Mutating a minibinder against a HEPN domain-containing protein

The target was a HEPN domain-containing protein from unclassified Candidatus Aminicenantes.

Target sequence: MQKVERWRIKQLESNLKDIASLLLKFGHPEWANVFLHYAEEAQGIYLARRFPVWQLKNLIRNIRFCFKQSSSLFNIPLQVIHNGRQSQKEIELVAEFHSLFHLLAELEEKLKEKIH

Starting binder sequence: PGLREQIRQRRIVIRQLAQTIEFLRRLLAITQREAEEQGASEEIEERIEDIKNQILFLKRMQGKLKHQIEEFEEELRRYRRQGIPPPDD

Here is the predicted structure of the unmutated complex.
């Protein structure tokens, strides 16, 4: 029996969707599409009748690959030039990445707790 | 939001990033100890590299926010030198 609660997968989906939306607003549509695709994968895992442990493991691994130093995501510019609303969206993107890294670590630890 | 609020918001996020970086450093140490005790595998070494990349990514974001704060503080100093109230309250 695995220990990952389904609400954590819904949280992952929401986190990835929010990242995709913000990346699109900042003019990074290719990266936005990548994160939207992963959000759709998370949704599929959430809705599956039997919890697909291997699909979640692969999803987590694929998401982490986006943050390799060779990735163009690593050098995504954070720009603060004008009013606070644009600045607020940039801060929101940083906060979403911060939350994602916590969530990925939590999911991986819960997957390690699965024995059977 | 004005300049002071933009500085405040960034300091909050910088603090959150520092907490997550510290969490990831502890996770890195645990994972490295697992590699020493159980023998390194390709899977364990990949996890170690992933954690290192996440730390570097967050440190890069933290550095960008610190630079933005420096820009806002310089702008506040310019308003003060001119005797003009900054746009924020």
């Amino acid at each position: 029996m695995q220990k990952v609660e389904r609400w954590r997968i819904k949280q992952l989906e929401s986190n990835l969707k929010d990242i995709a939306s913000l990346l699109l607003k900042f003019g990074h549509p290719e990266w936005a599409n990548v994160f939207l695709h992963y959000a759709e994968e998370a949704q599929g895992i959430y809705l599956a009748r039997r919890f697909p442990v291997w699909q979640l493991k692969n999803l987590i691994r694929n998401i982490r690959f986006c943050f390799k130093q060779s990735s163009s995501l690593f050098n995504i510019p954070l720009q603060v030039i004008h009013n606070g609303r644009q600045s607020q969206k940039e801060i929101e993107l940083v906060a979403e990445f911060h939350s994602l890294f916590h969530l990925l670590a939590e999911l991986e630890e819960k997957l390690k707790e699965k024995i059977h | 939001p004005g300049l002071r609020e933009q500085i405040r918001q960034r300091r909050i996020v910088i603090r959150q990033l520092a907490q997550t970086i510290e969490f990831l450093r502890r996770l890195l140490a645990i994972t490295q100890r697992e590699a020493e005790e159980q023998g390194a595998s390709e899977e364990i070494e990949e996890r170690i590299e992933d954690i290192k990349n996440q730390i570097l990514f967050l440190k890069r974001m933290q550095g960008k926010l610190k630079h933005q704060i420096e820009e806002f503080e310089e702008e506040l100093r310019r308003y003060r030198r001119q005797g003009i109230p900054p746009p924020d309250d």

All structures were generated by modelling, and the binding effects were predicted from them rather than measured.

1. The starting design was the first template. L56N changed a leucine on the binder's second helix that lay against target Gln69 and Phe74. The variant's predicted grip on the target neither tightened nor loosened, and the template was kept. Asn56 still touched Phe74 but no longer reached Gln69, which suggested that this position could accept a polar side chain of similar size.

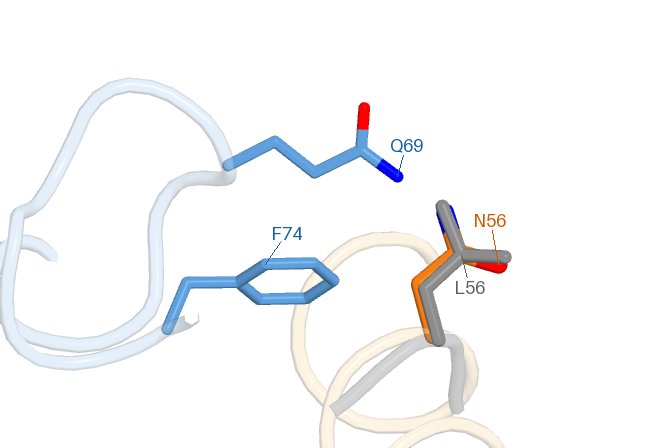
L56N beside target Gln69 and Phe74, with the old side chain in gray, the new one in orange and target residues in blue. Throughout, dashed lines are the polar contacts of just the one model drawn; the text follows the consensus of the predictions, so the two can differ.

2. Q54M replaced a second-helix glutamine that rested on target Phe101. Checked in silico, it looked like a wash, and the template stayed as it was. Met54 kept Phe101 and added target Arg64, while binder Gln16 came against target His98. Methionine can lie along both an aromatic ring and the nonpolar stem of an arginine, but the extra contact brought no evident gain in this template.

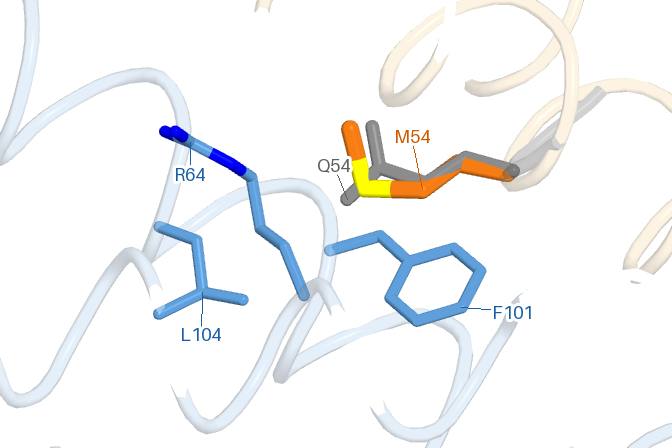
Q54M with target Arg64, Phe101 and Leu104.

3. T31A shortened a first-helix threonine that had no lasting contact with the target. The modelled interface bound no differently, and the mutation was set aside. Ala31 also had no partner. Elsewhere, the salt bridges from binder Glu34 to target Lys112 and from binder Arg47 to target Glu108 disappeared, so these charge pairs probably contributed little.

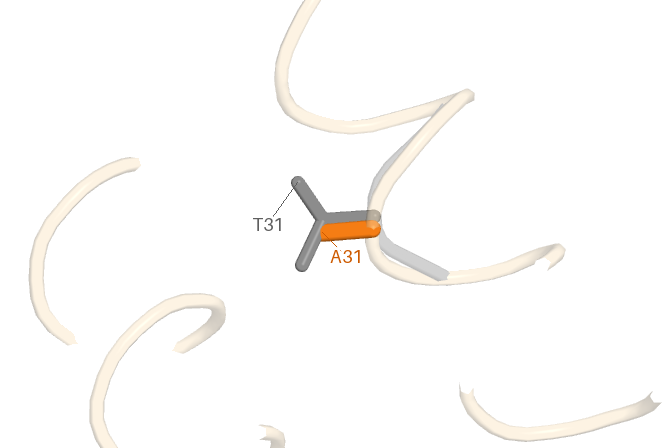
T31A, with no target residue near enough to be drawn.

4. F57E put a glutamate on the second helix where phenylalanine had nestled among target Phe67, Phe74, Phe97 and Phe101. The prediction was strongly unfavorable, and the template kept Phe57. The variant could not be placed reliably on the target, leaving no new contacts to read. The likely cause was that a charged group, which is costly to strip of water, had replaced a large nonpolar one in an aromatic pocket.

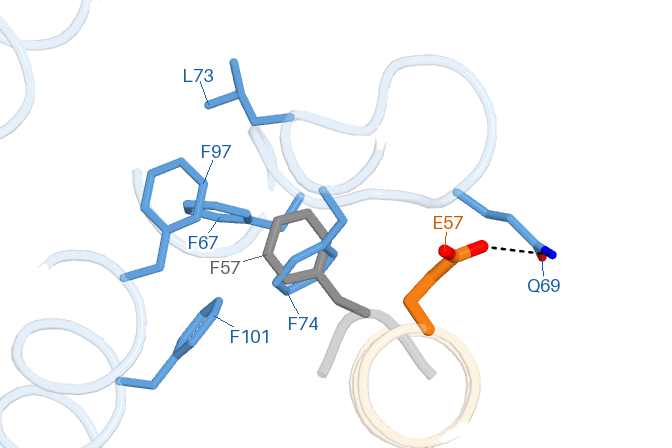
F57E among target Phe67, Phe74, Phe97 and Phe101.

5. P1Q altered the binder's first residue, a loop proline with no regular partner on the target. The computed grip was neither tighter nor looser, so the template was unchanged. Gln1 did not engage the target either, as might be expected of a chain end outside the interface.

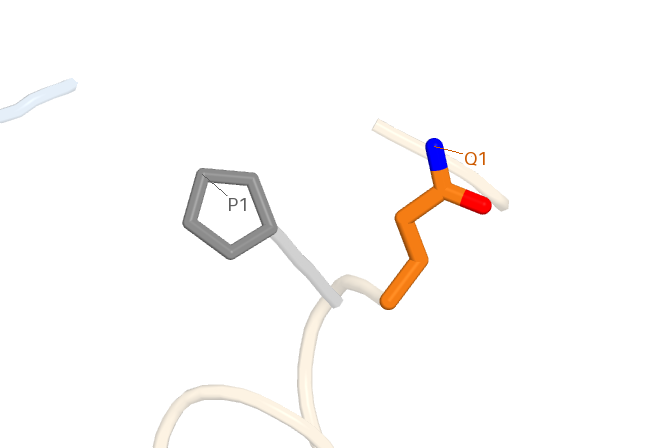
P1Q, with the old binder overlaid on the new pose and no target residue close enough to show.

6. F57E/L58K/R60H changed a short stretch of the second helix. Binder Phe57 had filled the target's phenylalanine pocket, Leu58 had touched target Phe101, and Arg60 had leaned on target Phe74 while hydrogen-bonding to Asn75. In silico this looked like a severe downgrade, and it was dropped. No dependable binding arrangement emerged. F57E had done similar damage alone, so the variant said little about the other two mutations.

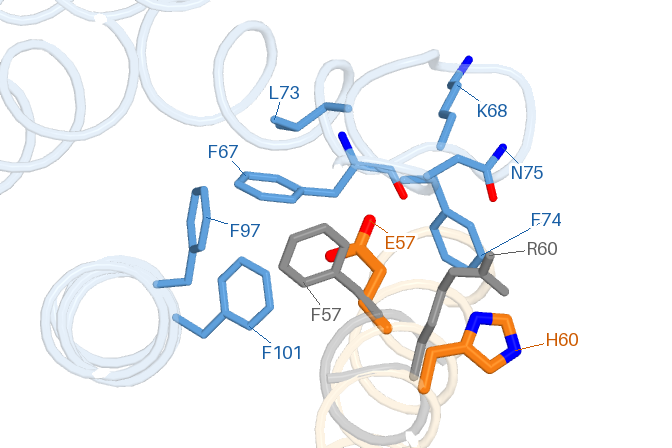
F57E and R60H overlaid on the template's pose, near target Phe67, Phe74, Asn75, Phe97 and Phe101.

7. D50Y/F57V/R60M replaced second-helix Asp50, which lay against target Arg64, along with the pocket residue Phe57 and the Arg60 that met target Phe74 and Asn75. The interface was predicted to bind far worse, and the template stood. Modelling gave no trustworthy pose. Valine is nonpolar, but it may have been too small for the pocket, and its branching next to the backbone suits helices poorly. The other mutations could have shared the blame.

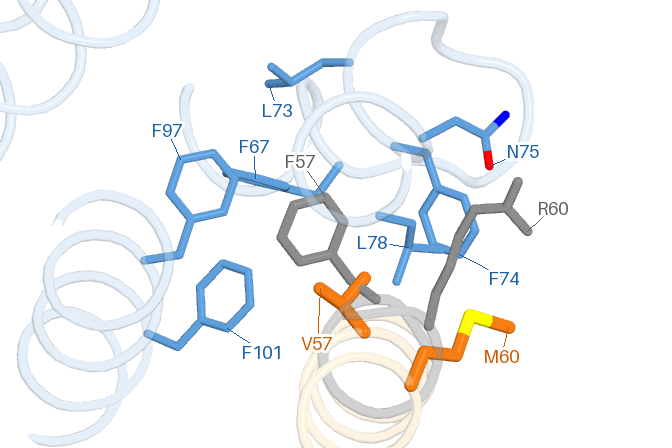
F57V and R60M with target Phe67, Phe74, Asn75, Leu78, Phe97 and Phe101.

8. E46D/R60L/Q68F ran along the second helix. Binder Glu46 had formed a salt bridge with target Arg61 and touched Phe65, Arg60 had met target Phe74 and Asn75, and Gln68 had hydrogen-bonded to target Glu90. The computed effect was unfavorable, and none was kept. Asp46 fell out of contact, Leu60 lay on target Phe74 and Leu78, and Phe68 reached target Ile81 and His82. Binder Met61 exchanged target Phe97 for Pro77 and Ile81. The added nonpolar contacts apparently did not repay what was lost or rearranged, though no single mutation could be blamed.

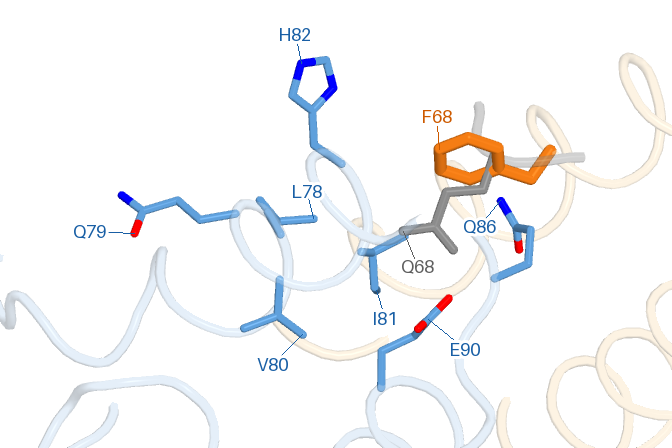
Q68F with target Leu78, Ile81, His82 and Glu90.

9. E71R reversed the charge of a second-helix glutamate that made no persistent contact with the target. The predicted grip neither tightened nor loosened, and Glu71 stayed in the template. Arg71 found no partner either, which probably explained the indifference to charge. Binder Leu17 gained target His98 and binder Met61 lost target Phe97, without apparent net effect.

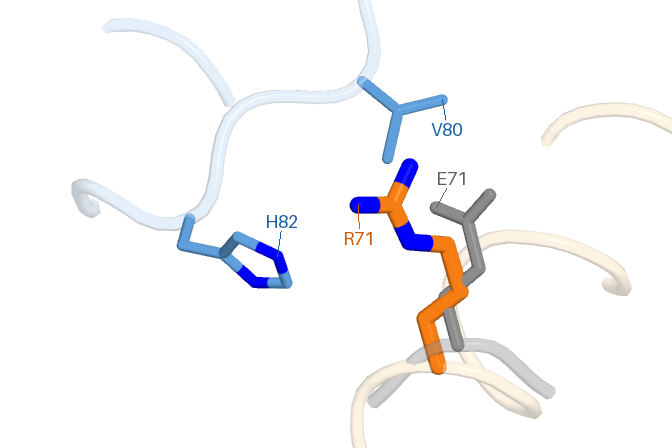
E71R near target Val80 and His82.

10. P1R/E46K/Q54E changed the free chain end, the Glu46 that met target Arg61 and Phe65, and the Gln54 beside target Phe101. Checked computationally, it looked like a major downgrade and was discarded. The binder's placement became uncertain. Lys46 might have been repelled by target Arg61, and Glu54 would have brought a charge to the edge of the aromatic pocket, but these possibilities were not separated.

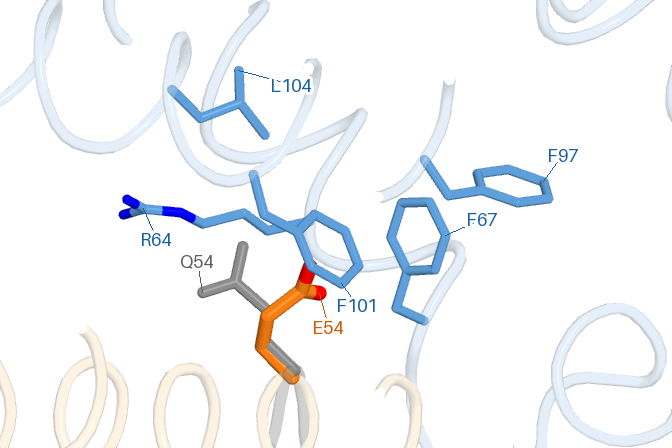
Q54E overlaid on the template's pose, with target Arg64, Phe67, Phe97, Phe101 and Leu104.

11. F57K put a lysine in place of the ring surrounded by target Phe67, Phe74, Phe97 and Phe101. The modelled interface bound far worse, and the template was retained. No convincing complex was obtained. Lysine can pair favorably with aromatic rings, yet both signs of charge had now failed here, suggesting that the pocket needed an uncharged, hydrophobic occupant.

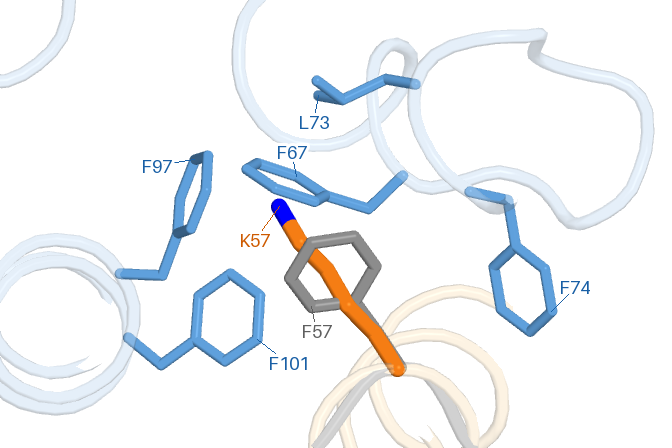
F57K overlaid on the template's pose, among target Phe67, Leu73, Phe74, Phe97 and Phe101.

12. T20S/F23K/R60L involved both helices. On the first, Thr20 had hydrogen-bonded to target His98 and His102, and Phe23 had rested on target His102 and Ala105. On the second, Arg60 had met target Phe74 and Asn75. The prediction was favorable, and this variant became the template. Ser20 hydrogen-bonded to both the side chain and backbone of His98. Lys23 kept the old ring's partners, added target Glu106 and formed a salt bridge with target Glu109, while Leu60 covered target Phe74 and Leu78. Binder Gln16 and Leu24 also gained target His98 and Phe101, respectively. Lysine plausibly suited the acidic patch and leucine the nonpolar one, but the credit belonged to the set, especially as R60L had also appeared in unfavorable variant 8.

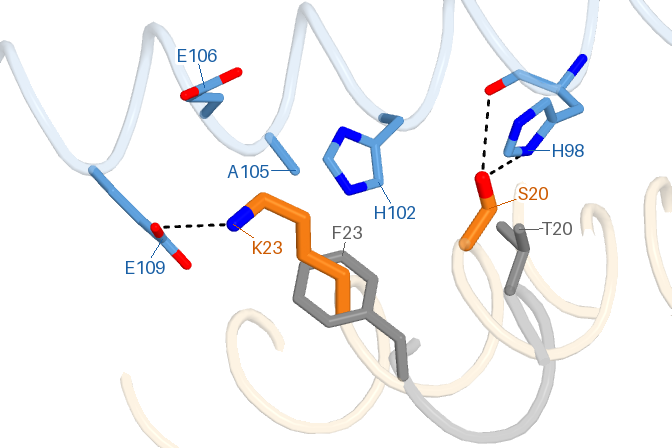
F23K and T20S with target His98, His102, Ala105, Glu106 and Glu109.

13. L27V/N53W/L56F changed first-helix Leu27, which touched target Ala105 and Glu108, and two second-helix residues. Of these, Asn53 had hydrogen-bonded to target Gln69, and Leu56 had lain against target Gln69 and Phe74. The predicted grip loosened greatly, and the template was kept. The pose was too uncertain to interpret. Two bulky rings a helical turn apart may have crowded the surface around Gln69, although shortening Leu27 could also have mattered.

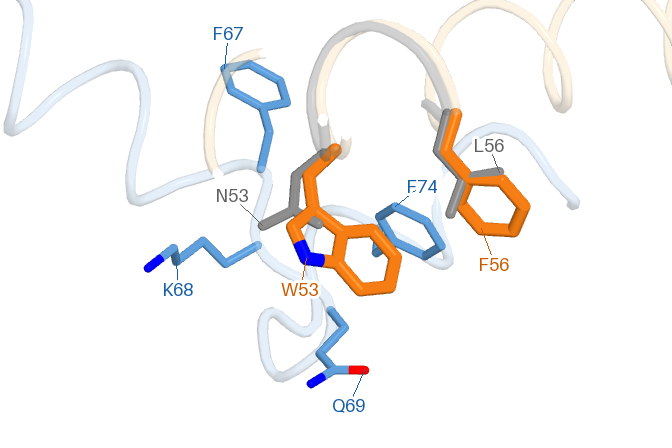
N53W and L56F with target Phe67, Lys68, Gln69 and Phe74.

14. L58I swapped the second-helix leucine against target Phe101 for its isomer. In silico it looked like a large downgrade, so Leu58 remained. Ile58 still touched Phe101, but on the first helix Val13 lost target Val94, Ser20 lost its bond to the backbone of target His98, and Lys23 lost target Ala105. Other contacts appeared, including binder Lys64 with target Leu78. Branching closer to the backbone may have disturbed how the binder's helices sat together, though the contacts did not fully explain so large an effect.

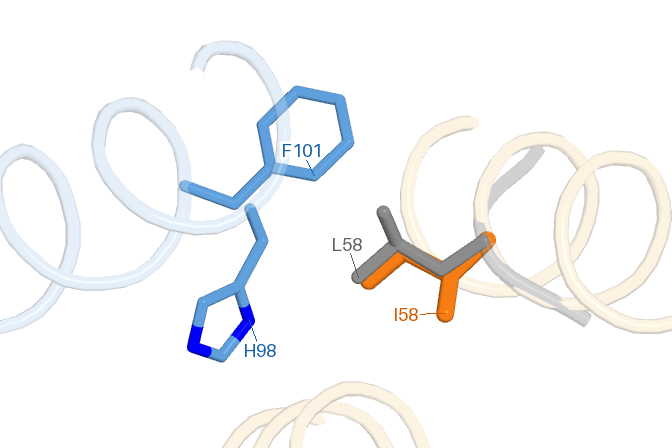
L58I with target His98 and Phe101.

15. Q54M was tried again, now in a template where Gln54 touched both target Arg64 and Phe101. The interface was predicted to bind better, and the variant became the template. Met54 had the same partners. Binder Arg47 and Asp50 gained contact with target Arg64 and binder Lys64 with target Leu78, while Arg47 lost its salt bridge to target Glu108. A nonpolar side chain probably fitted the pocket's edge better in this setting. Since the same mutation had been neutral in variant 2, its benefit appeared to depend on the mutations adopted in between.

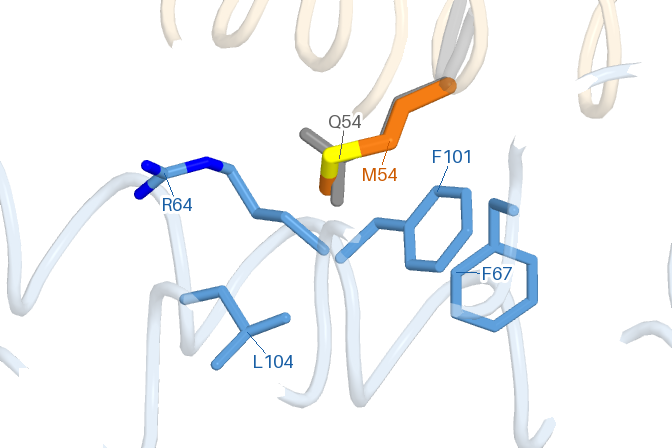
Q54M with target Arg64, Phe67, Phe101 and Leu104.

16. V13L/E46Y/F57L replaced first-helix Val13, which touched target Ile91 and Val94, the Glu46 paired with target Arg61, and Phe57 in the aromatic pocket. The calculation showed essentially no effect, and the template did not change. Leu13 added target Ala95, and Tyr46 had no lasting partner. Leu57 kept target Phe67, Phe74, Pro77 and Phe101, trading Phe97 for Leu78. A sizeable aliphatic side chain therefore seemed able to occupy the pocket, although gains and losses among the three mutations might have cancelled.

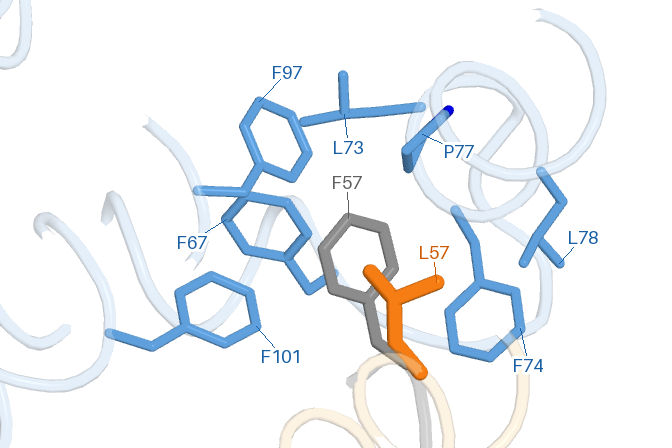
F57L among target Phe67, Phe74, Pro77, Leu78, Phe97 and Phe101.

17. Q16H/E34F/L58Y changed first-helix Gln16, which contacted target His98, first-helix Glu34, which paired with target Lys112, and the Leu58 beside target Phe101. The modelled grip loosened sharply, and the variant was rejected. His16 and Phe34 were out of contact, Tyr58 touched both His98 and Phe101, and the binder shifted on the target, bringing its Asp50 near the like-charged target Glu108. The larger tyrosine may have wedged the first helix out of position, in keeping with the sensitivity seen with L58I, but it was not tested alone.

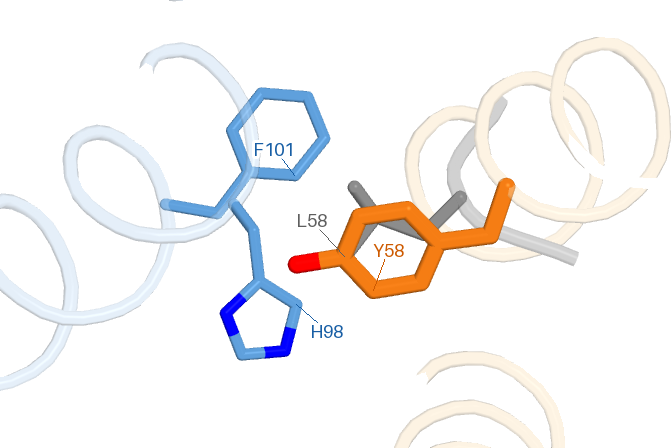
L58Y with target His98 and Phe101.

The best design overall was variant 15, which carried T20S/F23K/Q54M/R60L. It was predicted to bind far better than the starting design, and its interface was modelled with confidence.

Final binder sequence: PGLREQIRQRRIVIRQLAQSIEKLRRLLAITQREAEEQGASEEIEERIEDIKNMILFLKLMQGKLKHQIEEFEEELRRYRRQGIPPPDD

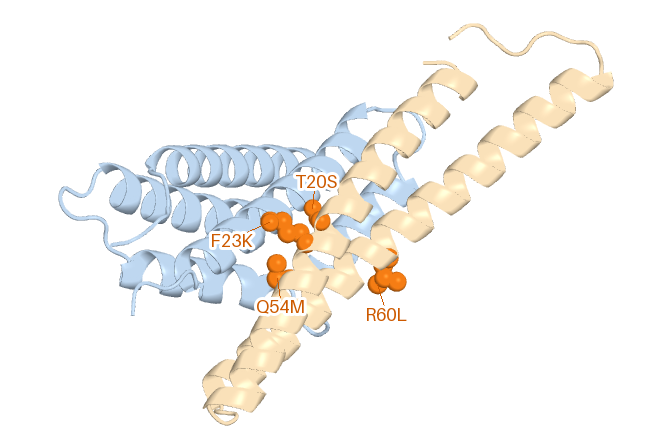
The whole final complex, with the target in pale blue, the binder in pale orange and side chains that differ from the start as orange spheres.

Above all, the predictions favored a well-fitted hydrophobic center facing target Phe67, Phe74, Phe97 and Phe101. Binder position 57 needed a large nonpolar side chain, with phenylalanine retained and leucine tolerated in one combination. Position 58 preferred leucine even over isoleucine. Around this center, the best design had methionine at 54 against target Arg64 and Phe101, helpful only in the later template, and leucine at 60 on target Phe74 and Leu78.

On the first helix, the predictions favored a small hydrogen-bonding residue at 20 facing target His98 and a lysine at 23 reaching target Glu109, though these were supported only as a set with Leu60. Binder positions 1, 31, 56 and 71 each tolerated the single mutation tried, and the outlying salt bridges seemed dispensable. The clearest things to avoid were a charge of either sign at 57 and a change of shape at 58. With less certainty, because they came in combinations, the predictions also disfavored valine at 57, lysine at 46 with glutamate at 54, and bulky rings at 53 and 56.